# Fitting an antibody Fv to a basic surface on a ToxN/AbiQ toxin

A surface rich in lysine and arginine poses a chemical problem: a binder must compensate for the water it strips from flexible, charged side chains while fitting the polar and hydrophobic patches between them. Here that surface belonged to a ToxN/AbiQ family toxin from a type III toxin-antitoxin system of Lactobacillales.

Target: MKLYNVEDNYVDFLKTFDSKVPDNKIEKRPFVGVVFTISGYNFFAPLSSPKLKHRRMSNAADFHKINGGSQGAINFNNMIPIPNSELILIDIDNITDEDYKNLLNSQLRFINSVQEILKKKAEKLYRLVGSDDRILSNNQIKIKQRCINFGLLQEKMQEFK

Starting Fv: VH: QITLKESGPTLVKPTQTLTLTCTFSGFSLSTVGIEISWIRQPPGKALEWLASIFQNDYEEYNPSLKSRLTVTKDTSKNQVVLTMTNMDPVDTATYYCARADDDTFDYWGQGTLVTVSS VL: DIQMTQSPSSLSTSVGDRVTITCRASQDITNRLAWYQQKPGKAPKLLIYDATKLYSGVASRFSGSGSGTDFTFTISSLQPEDVATYFCQQGYDTSLTFGQGTKLEIK

This is the structural model for those sequences.
Amino acid sequence: MKLYNVEDNYVDFLKTFDSKVPDNKIEKRPFVGVVFTISGYNFFAPLSSPKLKHRRMSNAADFHKINGGSQGAINFNNMIPIPNSELILIDIDNITDEDYKNLLNSQLRFINSVQEILKKKAEKLYRLVGSDDRILSNNQIKIKQRCINFGLLQEKMQEFK
Amino acid sequence: QITLKESGPTLVKPTQTLTLTCTFSGFSLSTVGIEISWIRQPPGKALEWLASIFQNDYEEYNPSLKSRLTVTKDTSKNQVVLTMTNMDPVDTATYYCARADDDTFDYWGQGTLVTVSS
Amino acid sequence: DIQMTQSPSSLSTSVGDRVTITCRASQDITNRLAWYQQKPGKAPKLLIYDATKLYSGVASRFSGSGSGTDFTFTISSLQPEDVATYFCQQGYDTSLTFGQGTKLEIK
């Protein structure tokens, strides 16, 4: 997998349809992908900045800590479909801030060491959100409720020019 | 547009439990980096952070007050509720709820003054 | 807890003057510092985040600098509407803390 920034106009477009779409941080928020592909739609999940609280948080169906939480987390509940034209590959080797460069390299090493686990997590979460509430447990309904409406955003992606 | 508003009693007697409600709109508590926090300010004094609630229902509390504080979320009403037990006159303050994005408070409620007096 | 110490506690100066307020953290907080403006009877307003970054819609006369333990907030040319109390806040620790504030007045 690789790390990307995303064009502001595309992220802002998606936010008009779902308030759970992350703030793009003026094209500075890293996204990891491709975490999941369905019917030609490629999904990407936003990273959170490292915070001390991440070490205390638990992994969940929609949330995965990077290096035990010392290097932030992957927020699968906020994953979005992104067309290739709106992706900006992060060229880590050319980052001048050495601390940020080292962080991104370490995050990416972890991500790629467990990428099959992450891809399975994204697929399971996509299926959970698409399921009828009547077949879900109470905990699964809580998880579904905090996720982006993936199907709606797939539909809206097709409308973006 | 993003808004937050505090509601609850403005006068509480010593030893009673304070319950404050933050009603918010225009954003989701489920978005990465977003949290709602309770912050108080005694008249003429510094701001004091009390508690935060995050995505995945993770909660953090001011360690000096932790035994007296509970923060909860009511997703059906877009509300966050603060409960503070054993109120004392020194707890007299304006109580704010505020939205944080990556630990920086970009939107604040107007605040509600709570007076603790016999 | 990380203690945030502001200096000065109050300041009186003239319109058009340069204003400097400092904030010291009791330990290294990297760049995880914000500056707020609070007018009497109002909630705080965010001005600066990540020590140096201007929040959207904030006038360019406001700026921030520093990292680690020592931070500076500057108003390049004081305006009448800038009369307020200013606070720093660290966002590094899980226990968030604020400076005690600096009351700014016009002579």
């Amino acid at each position: 997998m690789k790390l990307y920034n995303v064009e502001d106009n595309y992220v802002d477009f998606l936010k008009t349809f779902d308030s759970k779409v992350p703030d793009n941080k003026i094209e500075k928020r890293p996204f990891v992908g491709v975490v999941f592909t369905i019917s030609g739609y490629n999904f990407f999940a936003p990273l959170s900045s490292p915070k001390l609280k991440h070490r205390r948080m638990s992994n969940a169906a929609d949330f995965h800590k990077i290096n035990g939480g010392s290097q932030g987390a992957i927020n699968f509940n906020n994953m979005i479909p992104i067309p290739n034209s709106e992706l900006i590959l992060i060229d880590i080797d050319n980052i001048t801030d050495e601390d940020y460069k080292n962080l991104l390299n370490s995050q990416l090493r972890f991500i790629n060491s467990v990428q099959e686990i992450l891809k399975k997590k994204a697929e399971k979460l996509y299926r959970l959100v698409g399921s009828d509430d009547r077949i879900l447990s109470n905990n699964q309904i809580k998880i579904k409720q905090r996720c982006i409406n993936f199907g709606l955003l797939q539909e809206k992606m097709q409308e973006f020019k | 547009q993003i808004t937050l508003k505090e509601s609850g009693p403005t006068l509480v007697k010593p030893t009673q439990t304070l319950t404050l409600t933050c009603t918010f709109s225009g954003f989701s508590l489920s978005t990465v980096g977003i949290e709602i926090s309770w912050i108080r300010q005694p008249p003429g004094k510094a701001l004091e952070w009390l508690a935060s609630i995050f995505q995945n229902d993770y909660e953090e509390y001011n360690p000096s007050l932790k035994s007296r504080l509970t923060v909860t979320k009511d997703t059906s009403k877009n509300q966050v509720v603060l409960t503070m037990t054993n109120m004392d006159p020194v707890d007299t303050a304006t109580y704010y709820c505020a939205r944080a994005d990556d630990d920086t408070f970009d939107y604040w409620g107007q605040g509600t003054l709570v007076t603790v007096s016999s | 807890d990380i203690q945030m110490t502001q200096s000065p506690s109050s300041l009186s100066t003239s319109v058009g003057d340069r204003v400097t307020i400092t904030c010291r953290a009791s330990q290294d907080i990297t760049n995880r510092l914000a500056w707020y403006q609070q007018k009497p009877g109002k909630a705080p307003k965010l001005l600066i985040y990540d020590a140096t970054k201007l929040y959207s819609g904030v006038a360019s006369r406001f700026s921030g600098s520093g990292s680690g333990t020592d931070f500076t907030f500057t108003i390049s040319s004081l305006q009448p509407e800038d009369v307020a109390t200013y606070f720093c806040q660290q966002g590094y620790d899980t226990s968030l803390t604020f400076g005690q504030g600096t009351k700014l007045e016009i002579k």

All structures and outcomes came from a prediction model, and no binding was measured. H: and L: mark the antibody's heavy and light chains, target residues carry no prefix, and numbering is sequential along each chain. Each candidate was built on and compared with the reference, the best design so far.

## Candidate 1

The replacements were H:threonine 31 to histidine and H:glutamine 55 to tryptophan. H:Thr31 had hydrogen-bonded to the backbone of Ser19 and Lys20, and H:Gln55 to Asn75. The candidate was far less likely to bind, by the model. No reliable pose emerged, perhaps because the rings crowded these polar sites.

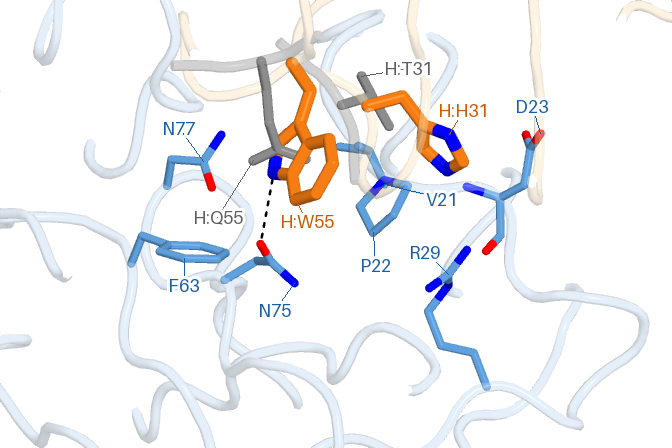
H:threonine 31 to histidine and H:glutamine 55 to tryptophan near Pro22 and Asn75, with old side chains gray, new ones orange and target residues blue. Here and below, any dashes link polar atoms that lie close in one sampled model; the text counts only contacts that most of the models share.

## Candidate 2

H:tyrosine 58 to tryptophan came with L:aspartate 93 to asparagine. The tyrosine had rested against Lys53, Arg56 and Met57, while the aspartate grazed Leu52. The pair was predicted to be severely damaging. The complex was too uncertain for contacts to explain why.

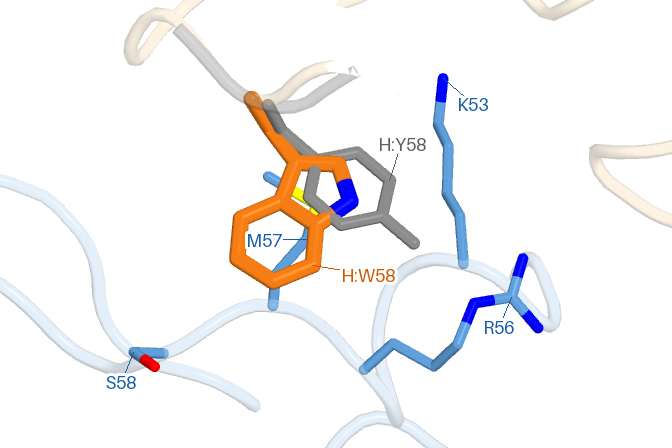
H:tyrosine 58 to tryptophan beside Lys53, Arg56 and Met57.

## Candidate 3

This candidate changed H:serine 28 to tryptophan and H:valine 32 to tyrosine. H:Ser28 had touched Lys20, and H:Val32 had nestled among Pro22, Pro46, Ser48 and Asn75. Much weaker binding was predicted. The model found no dependable arrangement, possibly because tyrosine was too large for the valine's niche.

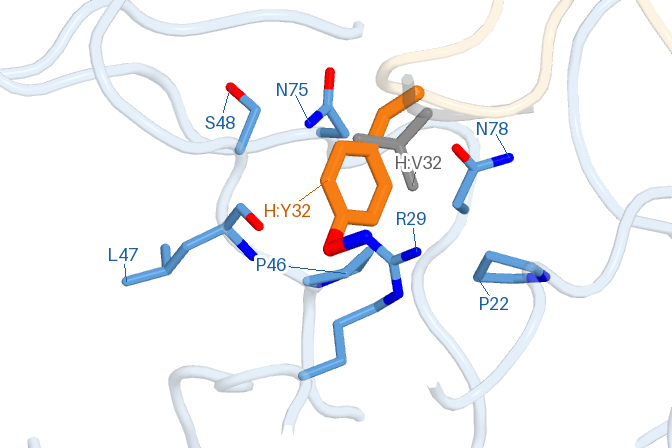
H:valine 32 to tyrosine among Pro22, Pro46, Ser48 and Asn75.

## Candidate 4

H:serine 30 to proline accompanied H:glycine 33 to aspartate. The serine had contacted Lys20 and Arg146, with backbone hydrogen bonds to Asn77 and Asn78; the glycine had no stable partner. The candidate was predicted to bind more tightly and became the reference.

H:Pro30 kept the serine's contacts, and H:Asp33 formed salt bridges with Arg29 and Lys51. Further bridges joined H:Asp57 to Arg146 and H:Asp102 to Lys51, although H:Thr31 lost its hydrogen bonds. Charge pairing and a stiffer loop may both have helped.

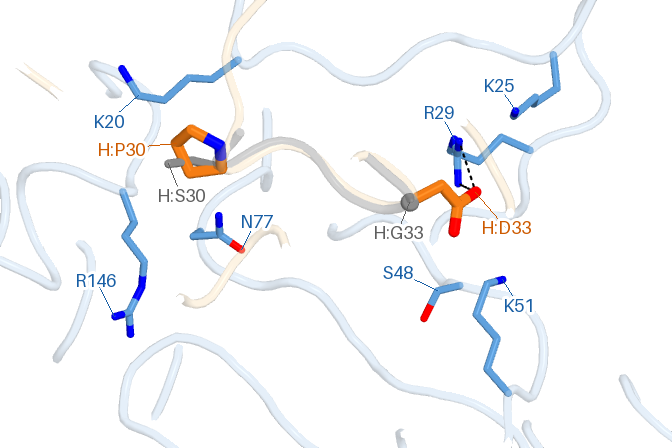
H:serine 30 to proline and H:glycine 33 to aspartate with Lys20, Arg29, Lys51 and Arg146.

## Candidate 5

Next came H:asparagine 56 to tyrosine and H:tyrosine 58 to tryptophan. H:Asn56 had touched Arg146, while H:Tyr58 touched Met57 and hydrogen-bonded to Arg56. The pair was predicted to be tolerated, without gain, and the reference stayed.

H:Tyr56 spread across Met57, Asp62, Phe63 and Arg146 and hydrogen-bonded to Asn75 and Asn77. H:Trp58 lay against Arg56 and Met57. Lost hydrogen bonds, including that from H:Pro30 to Asn77, may have offset the extra packing.

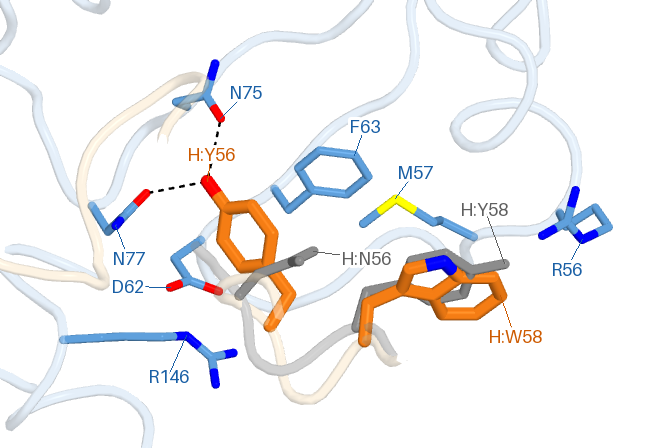
H:asparagine 56 to tyrosine and H:tyrosine 58 to tryptophan near Arg56, Met57 and Phe63.

## Candidate 6

H:valine 32 to aspartate was combined with L:tyrosine 92 to leucine. The valine had occupied the niche by Pro22 and Pro46, and the tyrosine had leaned on Leu52. By the model, binding became far less likely. H:Asp32 hydrogen-bonded to Ser48 and His54 but lost the proline contacts, and L:Leu92 scarcely reached Leu52. Lost hydrophobic packing at either site was a plausible cause.

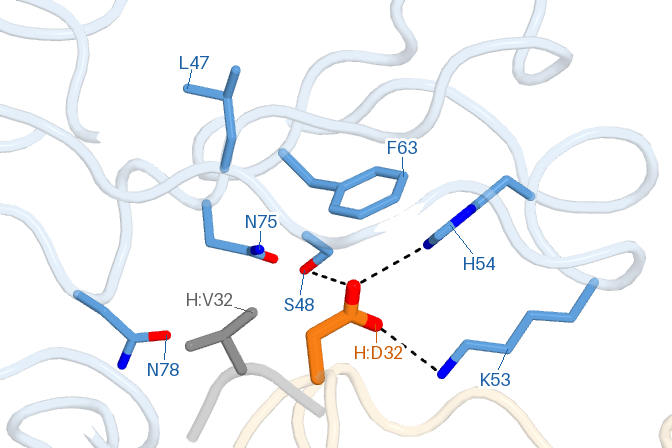
H:valine 32 to aspartate near Ser48, Lys53 and His54.

## Candidate 7

The replacements were H:phenylalanine 54 to asparagine and H:aspartate 103 to glutamine. The old residues had lain against Lys53 and Lys51, respectively. The pair was predicted to be advantageous and was carried forward.

H:Asn54 only brushed Lys53 and Met57, while H:Gln103 stayed against Lys51. H:Asp102 gained a hydrogen bond to Ser49, and H:Asn56 traded Arg146 for Met57, so the benefit may have come from neighbors settling differently.

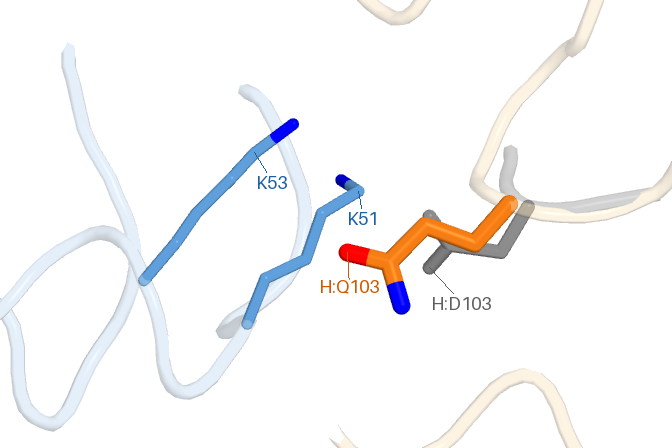
H:aspartate 103 to glutamine beside Lys51 and Lys53.

## Candidate 8

H:glutamine 55 to asparagine came with H:threonine 104 to valine. The glutamine had hydrogen-bonded to Asn75; the threonine made no lasting target contact. This candidate was more likely to bind, by the model, and became the reference.

H:Asn55 retained the bond, H:Asn56 added another to Asn75, and H:Tyr58 regained Lys53. The shorter amide perhaps let the loop sit closer, though H:Val104, still off the interface, could have acted indirectly.

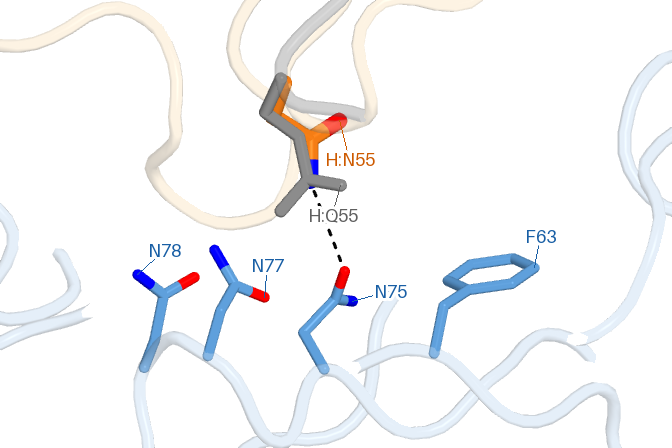
H:glutamine 55 to asparagine near Asn75, Asn77 and Asn78.

## Candidate 9

This candidate changed H:tyrosine 58 to arginine and L:tyrosine 92 to tryptophan. The first ring had contacted Lys53 and Met57, the second Leu52. It was predicted to bind much more weakly. H:Arg58 kept only Met57, L:Trp92 hardly met Leu52, and H:Asn56 lost its bond to Asn75. Poorer packing and added positive charge near Lys53 were likely contributors.

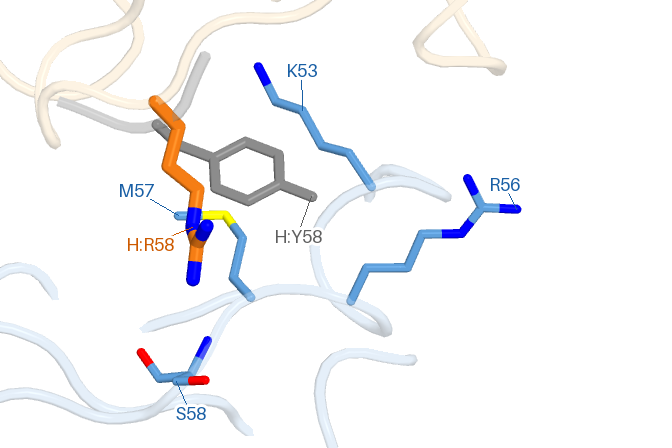
H:tyrosine 58 to arginine beside Lys53, Arg56 and Met57.

## Candidate 10

H:asparagine 55 to glutamine was paired with H:aspartate 102 to tryptophan. H:Asn55 had hydrogen-bonded to Asn75, while H:Asp102 bonded to Ser49 and bridged to Lys51. The model rated the pair highly damaging.

H:Trp102 lay against Ser49 and Lys51 and hydrogen-bonded to the backbone of Pro50, but could form no salt bridge. Both H:Gln55 and H:Asn56 lacked bonds to Asn75. These losses apparently outweighed the new contacts.

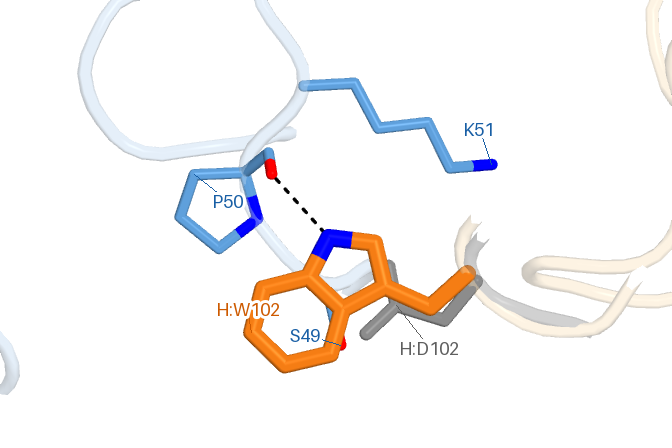
H:aspartate 102 to tryptophan with Ser49, Pro50 and Lys51.

## Candidate 11

Two charges were reversed: H:glutamate 35 to arginine and H:glutamate 60 to lysine. The glutamates had formed salt bridges with Lys53 and Arg56, respectively. Binding was far less likely, by the model. No trustworthy pose remained, consistent with repulsion replacing attraction.

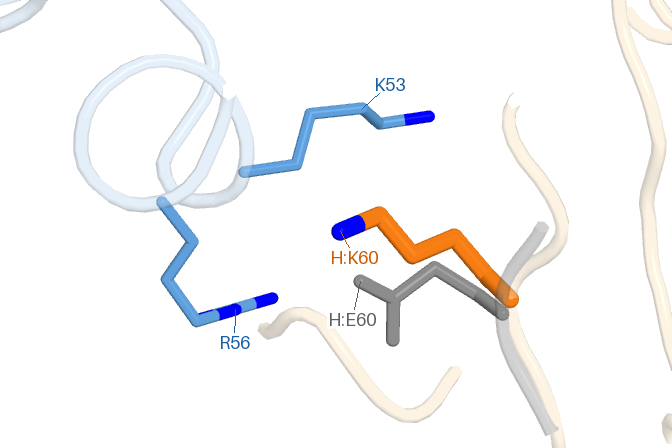
H:glutamate 60 to lysine, laid onto the reference pose beside Lys53 and Arg56.

## Candidate 12

H:serine 28 to arginine accompanied H:asparagine 56 to phenylalanine. The serine had touched Lys20 and hydrogen-bonded to Ser19; the asparagine had touched Met57 and Phe63 and bonded to Asn75. Predicted binding weakened sharply.

H:Arg28 put positive charge beside Lys20. H:Phe56 packed broadly, but neither it nor H:Asn55 bonded to Asn75. Since tyrosine had been tolerated here in candidate 5, repulsion or missing hydrogen bonds seemed likelier causes than bulk.

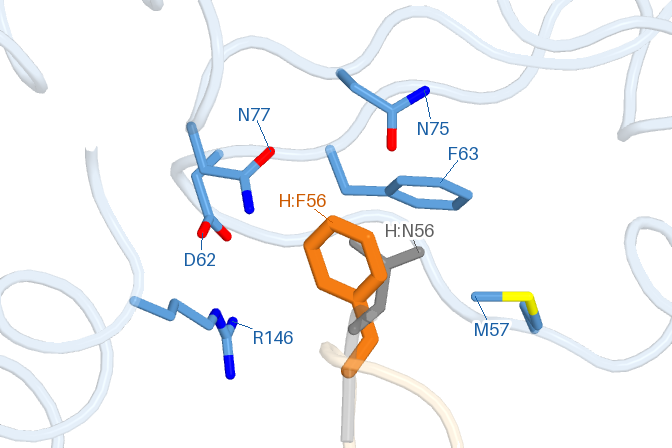
H:asparagine 56 to phenylalanine among Met57, Phe63, Asn75 and Arg146.

## Candidate 13

The replacements were H:asparagine 54 to valine and H:aspartate 102 to leucine. H:Asn54 had skimmed Lys53 and Met57, and H:Asp102 had engaged Ser49 and Lys51. The candidate was predicted to bind far more weakly. It could not be placed reliably, perhaps because leucine offered neither of the aspartate's polar interactions.

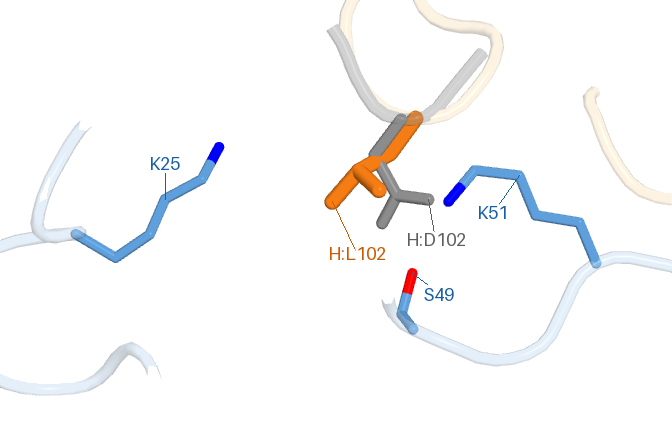
H:aspartate 102 to leucine, laid onto the reference pose near Lys25, Ser49 and Lys51.

## Candidate 14

H:aspartate 57 to glycine came with H:tyrosine 58 to alanine. The aspartate had bridged to Arg146, and the tyrosine had rested on Lys53 and Met57. These replacements were predicted to be very damaging. Neither small residue held a target contact, and H:Asn56 lost its bond to Asn75, suggesting that the removed side chains also helped position the loop.

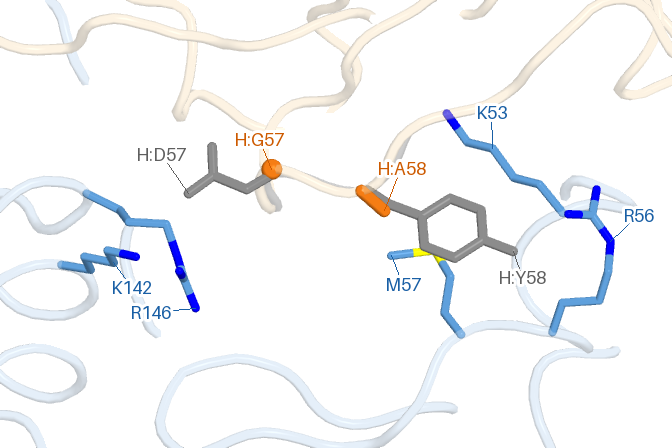
H:aspartate 57 to glycine and H:tyrosine 58 to alanine near Lys53, Met57 and Arg146.

## Candidate 15

H:proline 30 to serine and H:glutamine 103 to aspartate restored two starting residues. The proline had contacted Lys20, Asn77, Asn78 and Arg146, and the glutamine Lys51. The candidate was less likely to bind, by the model.

Both positions kept their partners, and H:Thr31 recovered its hydrogen bonds. However, H:Ser28 lost its bond to Ser19, H:Val32 left Arg29, and H:Asp33 left Ser48. Proline may have shaped this loop, although its effect was not isolated.

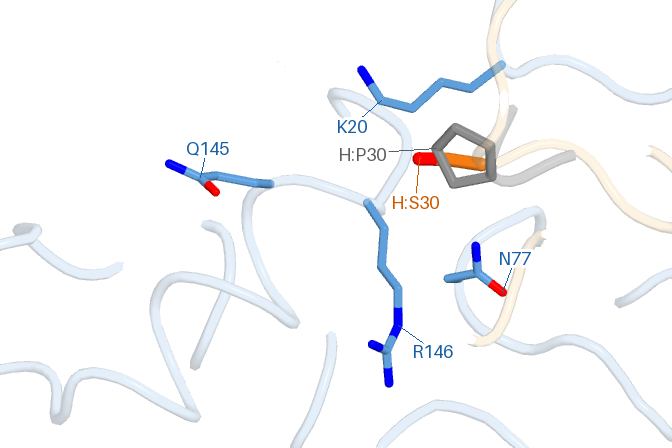
H:proline 30 to serine near Lys20, Asn77 and Arg146.

## The resulting design

Candidate 8 was the best overall, predicted to bind far more tightly than the start. It carried H:Pro30, H:Asp33, H:Asn54, H:Asn55, H:Gln103 and H:Val104.

Final Fv: VH: QITLKESGPTLVKPTQTLTLTCTFSGFSLPTVDIEISWIRQPPGKALEWLASINNNDYEEYNPSLKSRLTVTKDTSKNQVVLTMTNMDPVDTATYYCARADDQVFDYWGQGTLVTVSS VL: DIQMTQSPSSLSTSVGDRVTITCRASQDITNRLAWYQQKPGKAPKLLIYDATKLYSGVASRFSGSGSGTDFTFTISSLQPEDVATYFCQQGYDTSLTFGQGTKLEIK

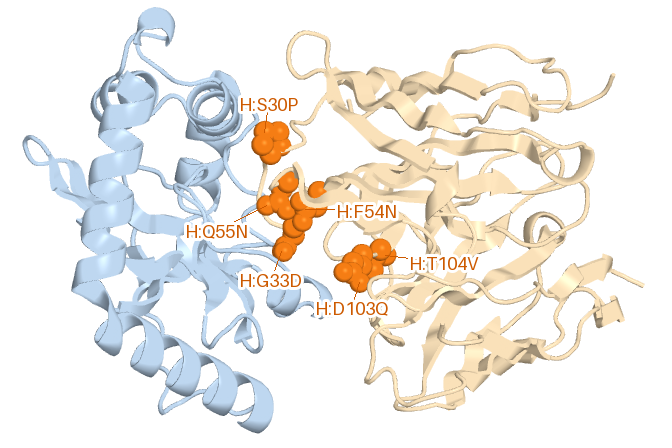
The final complex, with the target pale blue, the binder pale orange and side chains that differ from the start as orange spheres.

## What this target wanted

Because replacements came in pairs, preferences at single positions remained inferences. The predictions favored carboxylates placed against specific basic residues: H:Asp33 with Arg29 and Lys51, H:Glu35 with Lys53, H:Asp57 with Arg146, H:Glu60 with Arg56, and H:Asp102 with Lys51. Placement seemed to matter more than total charge, since neutral H:Gln103 belonged to the best design.

Between the charges, the model favored H:Pro30 in the first heavy-chain loop, compact hydrophobic H:Val32 by Pro22 and Pro46, and short amides at H:Asn55 and H:Asn56 bonding to Asn75. Aromatic packing came from H:Tyr58 on Lys53 and Met57 and from L:Tyr92 on Leu52.

The predictions argued against adding positive charge, putting bulk or charge in the valine's niche, stripping away the aromatic contacts, and trading salt bridges or the Asn75 hydrogen bonds for hydrophobic surface.